# Mutating an antibody Fv against a HicA family toxin

The target is a bacterial HicA family toxin of a type II toxin-antitoxin system.

Target sequence: MKLPRDLGGVELARLLCKHFGYRQVNQEGSHMILQTDAPRSHRLSVPAHPVLRPGTLNAILRAVADAKGIAKEDILRHL

Starting antibody, numbered sequentially along each chain: VH: QVQLVQSGSELKKPGASVKVSCKASEYSFSKEGVNWVKQAPGQGFEWMGWINTITGEPTYAQGFTGRFVFSLDTSVSTAYLQISSLKAEDTATYYCANSKNFALAYWGQGTTVTVSS VL: DVVMTQTPPSLPVNPGEPASISCRSSQSLQDGDGNNYLHWYLQKPGQSPQLLIYKASNRFSGVPDRFSGSGSGTDFTLKISWVEAEDVGVYFCSQSFEVPRTFGGGTKLEIK

Here is the predicted structure of the unmutated complex.
């Protein structure tokens, strides 16, 4: 599946909270800090850019996939 | 240097309302969430919650979900704490603070609200 | 909610002597990457709190190097290698691992 070219950081953060067990626990600068406790504790920084660069988006998706023990494609299906 | 300047202390009667302001230096406001912290006289600290300055969405701690409202005015780099239906137990010093490195790194000078009949 | 227990509640110290303050949390404050979300603050008389140590062991900008933090998981320590008169006040630990953020009960440091 291809990475979306027009996804914003706020939109991604909401998706991760809605579908992947994250919650927003902090804000530092333009970064929203999300946390999940399952399967292990993991904190994730998501920049609030209106459009995420493909490299940044891919890095976030890989971090979530690794922390949740899922494939990146499982996250992309919700986009 | 980050600086948070709060509105002056207030003397109120039970049942009244108060709105505490917290004005940030120009560059810190839009880049930092604003936390509100209560310190009752002679007591420790109680975190009240925070407001996301990117989205405007507040988060309230359990004991602060009713009479307490966080809001923003980004045009003047100011966050607000409004407390309605004031009670004697609301007598406290209220602080705003910004988070950095997950700690409350920058604090306002505090606003003392005294509620007495 | 995470309960933070500080000891001692009062700490009289002679100037130039070391001081040590303990903070224990009711659950681990360590994430899966090894970060400890435990912070130390000083509230000097009549002032708002100031951050001393963040994430257990990191000194905040402008804090003298006689202040150091250590510990992990549930047990944390703030040390002052030698106490000066300006260090008088109430010291608080706080956690930011869970919502709501919670604070220890404080340790009042006094000059003997």
């Amino acid at each position: 599946m291809k990475l979306p070219r027009d996804l914003g950081g706020v939109e991604l953060a909401r998706l991760l909270c809605k579908h992947f067990g994250y919650r927003q626990v902090n804000q530092e600068g333009s970064h929203m800090i999300l946390q999940t406790d399952a399967p292990r504790s993991h904190r994730l920084s998501v920049p609030a850019h209106p459009v995420l660069r493909p490299g940044t988006l891919n890095a976030i998706l890989r971090a979530v996939a690794d922390a949740k023990g899922i494939a990146k494609e499982d996250i992309l299906r919700h986009l | 240097q980050v600086q948070l300047v709060q509105s002056g202390s207030e003397l109120k009667k039970p049942g009244a309302s108060v709105k505490v302001s917290c004005k940030a230096s120009e560059y810190s406001f839009s880049k930092e969430g604003v936390n509100w912290v209560k310190q009752a006289p002679g007591q420790g600290f109680e975190w009240m919650g925070w407001i996301n300055t990117i989205t405007g969405e507040p988060t309230y701690a359990q004991g602060f979900t009713g009479r307490f409202v966080f809001s923003l005015d980004t045009s003047v780099s100011t966050a607000y704490l409004q407390i309605s239906s004031l009670k004697a137990e609301d007598t406290a010093t209220y602080y705003c603070a910004n988070s950095k490195n997950f700690a409350l790194a920058y604090w306002g000078q505090g606003t003392t609200v005294t509620v007495s009949s | 909610d995470v309960v933070m227990t500080q000891t001692p509640p009062s700490l009289p110290v002679n100037p130039g002597e070391p001081a040590s303050i303990s903070c224990r949390s009711s659950q681990s404050l360590q994430d899966g990457d090894g970060n400890n979300y435990l912070h130390w603050y000083l509230q000097k008389p009549g002032q708002s709190p100031q951050l001393l140590i963040y994430k257990a062991s990191n000194r905040f900008s402008g804090v003298p190097d006689r202040f150091s933090g250590s510990g992990s998981g549930t047990d944390f320590t703030l040390k002052i290698s030698w106490v000066e008169a300006e260090d008088v006040g109430v010291y608080f630990c706080s956690q930011s691992f869970e919502v709501p953020r919670t604070f220890g009960g404080g340790t009042k440091l006094e000059i003997k």

All structures and effects on binding described here are computed, and none has been tested by experiment.

## Trial 1. Heavy-chain E32

Heavy-chain E32->Q is predicted to leave binding about the same. In CDR-H1, glutamate and the similarly sized glutamine both only graze target Q27, E28 and G29. Removing a negative charge near target E28 apparently achieves little by itself, and the starting design remains the running best.

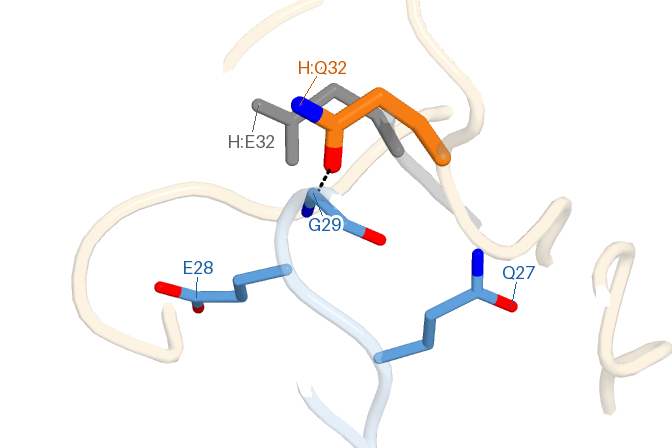
Heavy-chain E32->Q beside target Q27, E28 and G29, with the old side chain gray, the new one orange and target residues blue. Throughout, dashed lines are the polar contacts of just the one model drawn; a bond that most other predictions lack is treated as absent in the text.

## Trial 2. Heavy-chain G33

Heavy-chain G33->V makes no clear difference to the calculation and is not kept. Valine rests against target Q27, which glycine hardly reaches, but the pose shifts. Among other changes, heavy-chain N52 moves its hydrogen bond from target Q24 to Q27, while heavy-chain T53 loses its backbone hydrogen bond to Q27. The gains and losses may cancel.

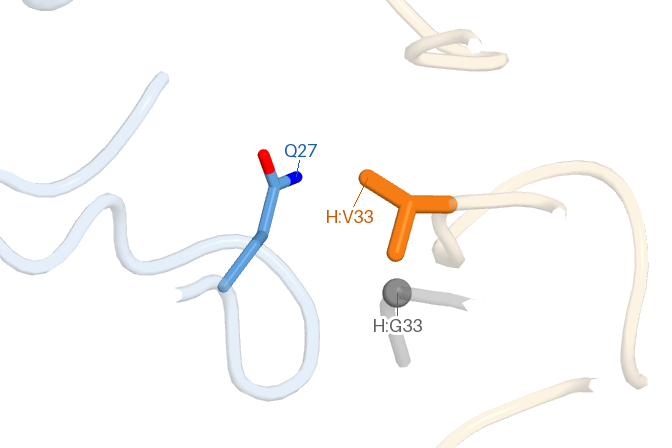
Heavy-chain G33->V beside target Q27.

## Trial 3. Heavy-chain E32

Heavy-chain E32->A is predicted to improve binding and enters the running best. Alanine only brushes target Q27, but heavy-chain S30, G33 and S99 all gain hydrogen bonds to that residue, each involving backbone atoms. Since glutamine also removes the charge without benefit, the likely advantage is small size, which may let neighboring residues settle against the target.

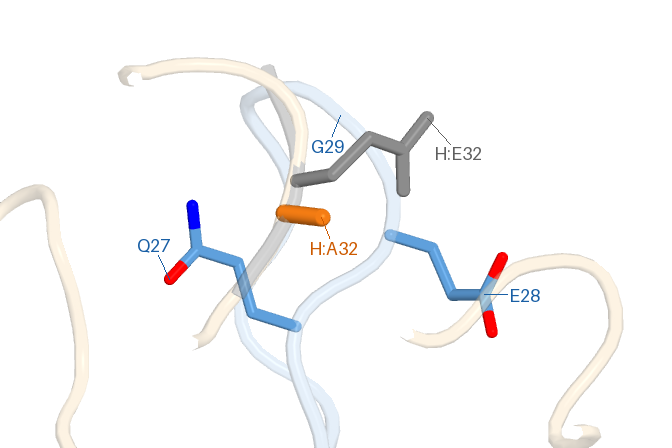
Heavy-chain E32->A near target Q27, E28 and G29.

## Trial 4. Heavy-chain S30 and N52, light-chain V99 and P100

Heavy-chain S30->T + N52->D with light-chain V99->D + P100->L is disfavored by the calculation and discarded. The heavy-chain replacements preserve hydrogen bonds to target Q27 and Q24. Light-chain D99 still meets target V25 and adds a salt bridge to R23, while light-chain position 100 has no lasting contact either way. These contacts do not explain the decline.

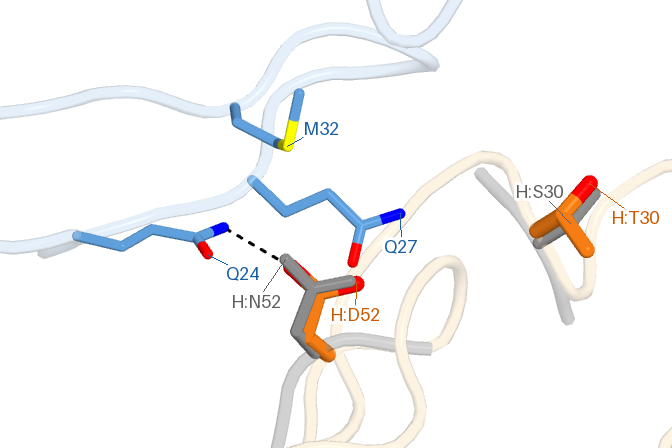
Heavy-chain N52->D + S30->T with target Q24, Q27 and M32.

## Trial 5. Heavy-chain I54

Heavy-chain I54->S is predicted to impair binding. This CDR-H2 isoleucine lies against target Q27, S30 and A48, which serine only skims. Heavy-chain N101 and F102 also lose backbone hydrogen bonds to target E28. The larger nonpolar side chain probably helps seat this part of the interface, and it stays.

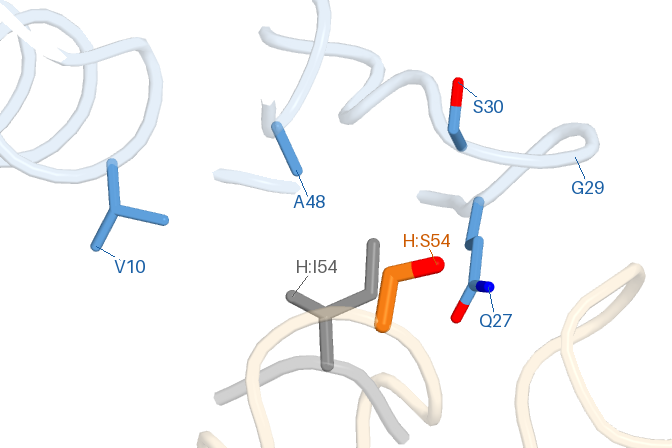
Heavy-chain I54->S among target V10, Q27, G29, S30 and A48.

## Trial 6. Light-chain Y37

The calculation favors light-chain Y37->E, which joins the running best. The CDR-L1 tyrosine leans against target R43, and glutamate preserves that packing while adding a salt bridge. Pairing a carboxylate with the positively charged arginine plausibly accounts for the gain.

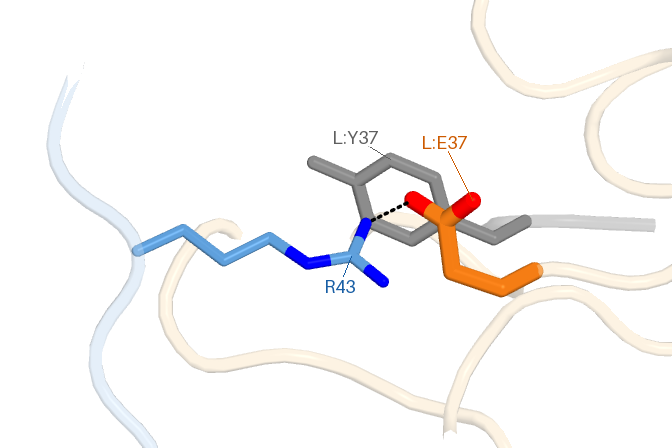
Light-chain Y37->E beside target R43.

## Trial 7. Light-chain E98 and V99

Light-chain E98->P + V99->H leaves predicted binding essentially unchanged and is not adopted. In CDR-L3, proline removes a negative charge near target D37, and histidine contacts target R23 where valine meets V25. Light-chain F97 packs more extensively but loses its backbone hydrogen bond to target Q35, suggesting an even trade.

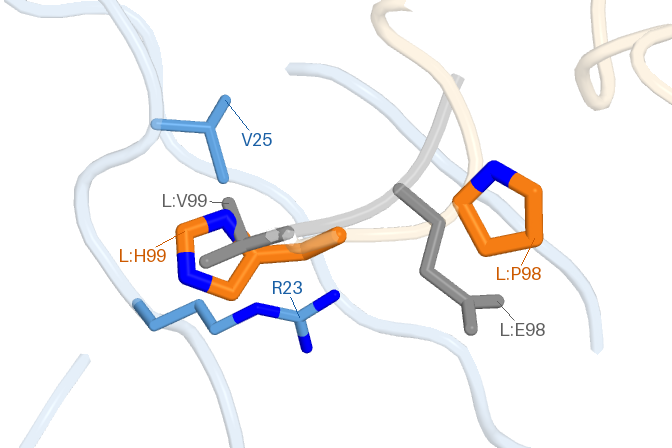
Light-chain E98->P + V99->H with target R23 and V25.

## Trial 8. Light-chain E98

Light-chain E98->P alone is neutral in the calculation, so the running best stands. Proline makes no persistent target contact. Any relief of repulsion from target D37 may be offset as light-chain E37 loses packing against target R43 and light-chain F97 loses its bond to target Q35.

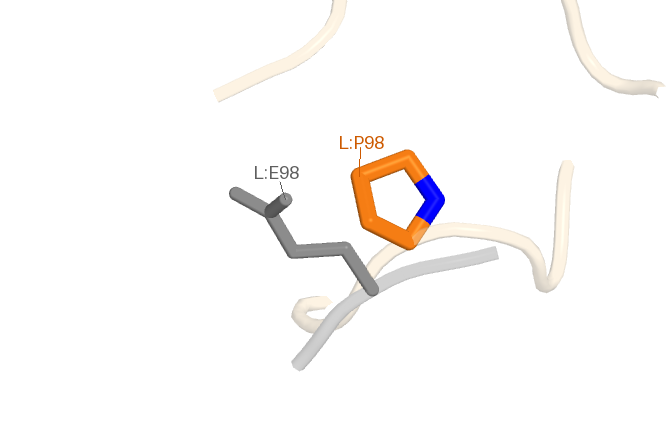
Light-chain E98->P, with no target residue near enough to draw.

## Trial 9. Heavy-chain S30, G33 and E57, light-chain F97

Heavy-chain S30->T + G33->D + E57->D with light-chain F97->L is predicted to impair binding and is dropped. Heavy-chain T30 retains the backbone bond to target Q27, and heavy-chain D57 the salt bridge to target R14. Heavy-chain D33, however, exchanges a backbone hydrogen bond to Q27 for packing, and light-chain L97 bonds to target R43 but no longer to Q35. Either loss could matter, but the combination cannot identify the cause.

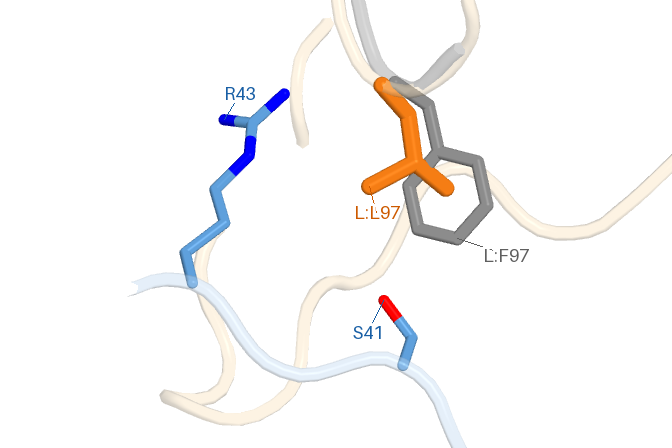
Light-chain F97->L near target S41 and R43.

## Trial 10. Heavy-chain S30

On its own, heavy-chain S30->T has little predicted effect and is not kept. The hydrogen bond to target Q27 uses the antibody backbone, which either residue supplies. This mutation is therefore unlikely to be the sole cause of the declines in trials 4 and 9.

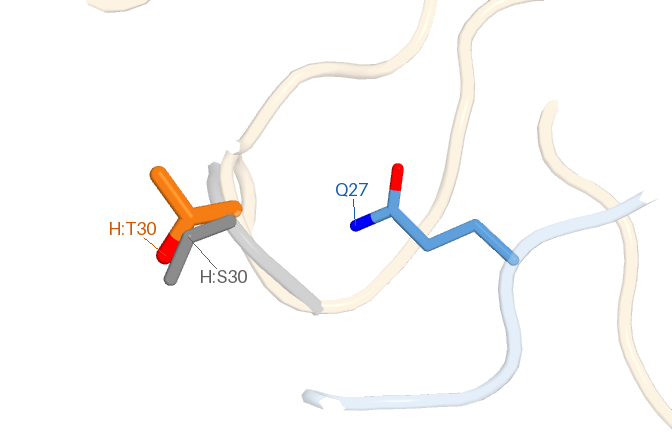
Heavy-chain S30->T beside target Q27.

## Trial 11. Heavy-chain T53

Heavy-chain T53->H is strongly disfavored by the calculation and rejected. Threonine hydrogen-bonds to target Q27 through both backbone and side chain. The histidine variant cannot be placed reliably on the target, so its contacts are unknown. One possibility is that the ring is too bulky for this closely fitted position.

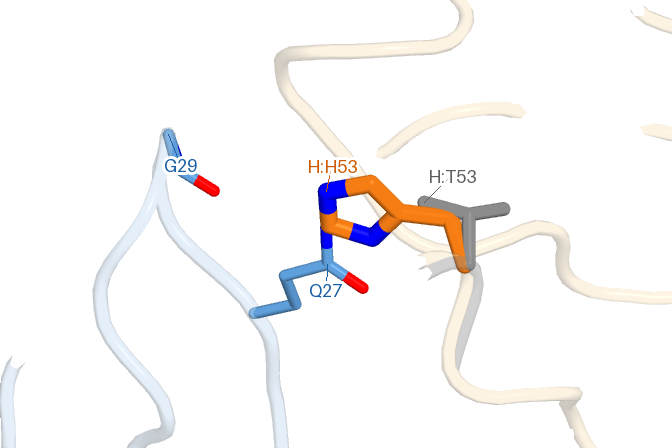
Heavy-chain T53->H laid onto the earlier design's pose, with target Q27 and G29.

## Trial 12. Heavy-chain N52 and S99, light-chain E98 and V99

Heavy-chain N52->M + S99->T with light-chain E98->P + V99->H is predicted to improve binding, and all four mutations enter the running best. Heavy-chain M52 replaces a hydrogen bond to target Q24 with packing against target Q24 and M32, while heavy-chain T99 preserves the bond to target N26. The light-chain replacements make little contact. Elsewhere, light-chain D31 gains a salt bridge to target R43, although backbone bonds to target Q27 and E28 are rearranged or lost.

The light-chain pair is neutral in trial 7, suggesting that the heavy-chain mutations contribute. Methionine's flexible, nonpolar side chain may suit target M32, but no variant isolates it.

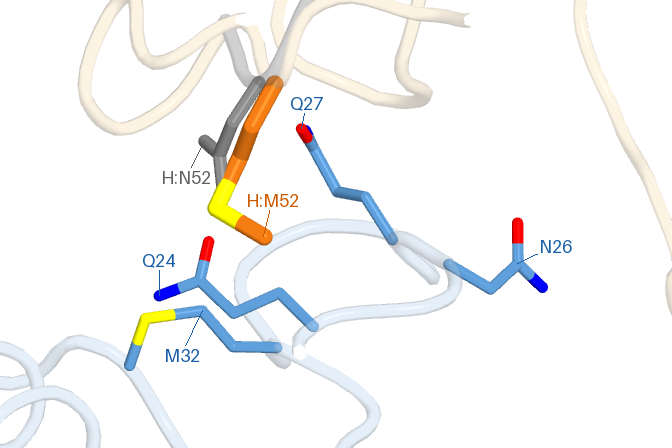
Heavy-chain N52->M among target Q24, N26, Q27 and M32.

## Trial 13. Heavy-chain T53

Predicted binding holds steady with heavy-chain T53->A, and threonine is retained. Alanine gives up the side-chain hydrogen bond to target Q27 but keeps the backbone one, while heavy-chain I54 gains contact with target M32. The hydroxyl appears dispensable here, supporting bulk as the explanation for the histidine result.

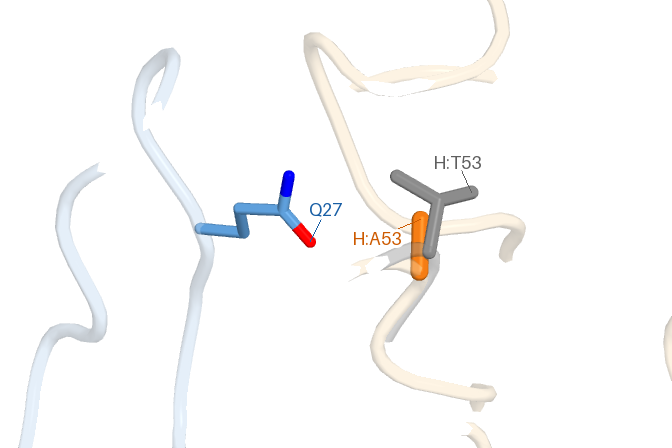
Heavy-chain T53->A beside target Q27.

## Trial 14. Light-chain G32 and P100

Light-chain G32->S + P100->S is favored by the calculation and carried forward. Where glycine only grazes target S41, light-chain S32 sits against target H42 and hydrogen-bonds to the backbone of R43. Light-chain D31 trades its salt bridge with R43 for packing, and heavy-chain F102 regains its backbone bond to target E28. Light-chain position 100 makes no stable contact before or after, yet replacing proline could relax CDR-L3, so the credit belongs to the pair.

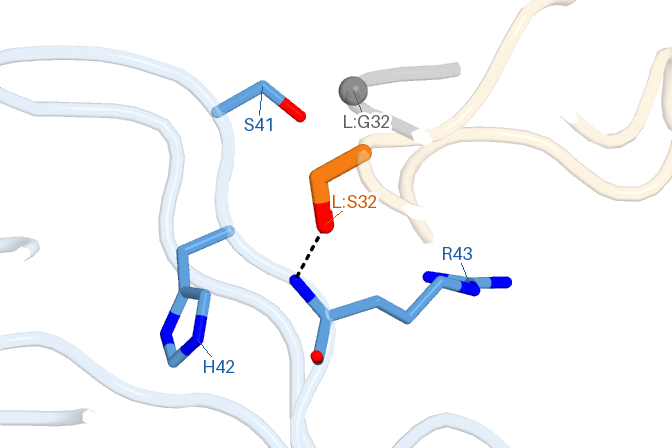
Light-chain G32->S with target S41, H42 and R43.

## Trial 15. Heavy-chain M52 and F102

Heavy-chain M52->H + F102->T is predicted to impair binding severely and is discarded. Histidine keeps contact with target M32 and hydrogen-bonds to Q27, but loses the packing against Q24. In CDR-H3, phenylalanine lies across target N26, I33 and R43, whereas threonine scarcely reaches N26 and R43. Heavy-chain I54 also loses packing against target Q27 and A48. Removing the aromatic ring is a plausible cause, though neither mutation is tested alone.

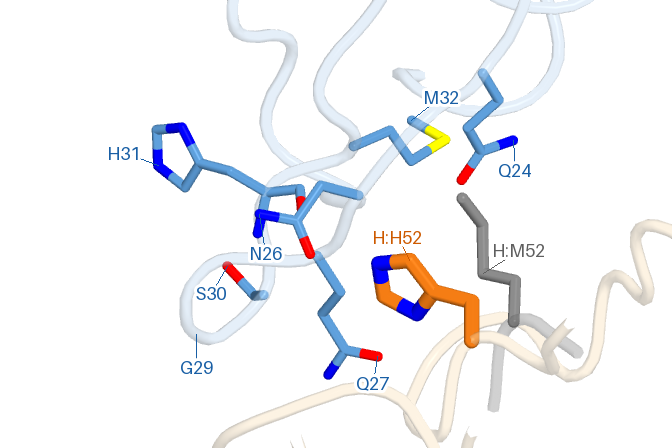
Heavy-chain M52->H among target residues including Q24, Q27 and M32.

## The resulting design and what the target favors

The overall best is the design from trial 14, which the calculation strongly favors over the start and models with a confident interface. It carries heavy-chain E32->A + N52->M + S99->T and light-chain G32->S + Y37->E + E98->P + V99->H + P100->S.

Final sequence: VH: QVQLVQSGSELKKPGASVKVSCKASEYSFSKAGVNWVKQAPGQGFEWMGWIMTITGEPTYAQGFTGRFVFSLDTSVSTAYLQISSLKAEDTATYYCANTKNFALAYWGQGTTVTVSS VL: DVVMTQTPPSLPVNPGEPASISCRSSQSLQDSDGNNELHWYLQKPGQSPQLLIYKASNRFSGVPDRFSGSGSGTDFTLKISWVEAEDVGVYFCSQSFPHSRTFGGGTKLEIK

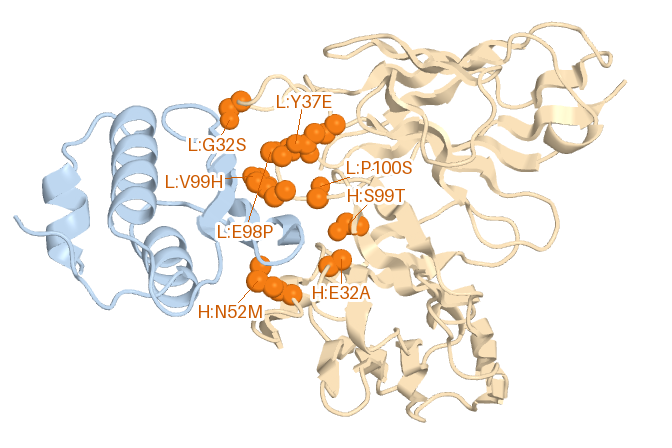
The final complex, with the target pale blue, the antibody pale orange and mutated side chains as orange spheres.

The predictions favor a heavy chain that covers the target from Q24 to S30 with nonpolar packing and backbone hydrogen bonds, especially around Q27. Heavy-chain W50, M52, I54 and F102 supply the large side chains, with I54 supported by a single mutation. A small residue is preferred at heavy-chain position 32, and threonine or alanine fits at 53. Heavy-chain E57 and T99 add polar contacts to target R14 and N26, respectively.

On the light chain, the predictions favor glutamate at position 37 opposite target R43 and, as a pair, serines at 32 and 100. Light-chain P98 and H99 between them engage target R23, Q35 and D37 in the final model, although they bring no gain when introduced by themselves.

The calculations argue against histidine at heavy-chain position 53, a small polar residue at 54, and the combined replacement of heavy-chain M52 and F102 with histidine and threonine. Added contacts also deserve caution when they come at the cost of existing backbone hydrogen bonds.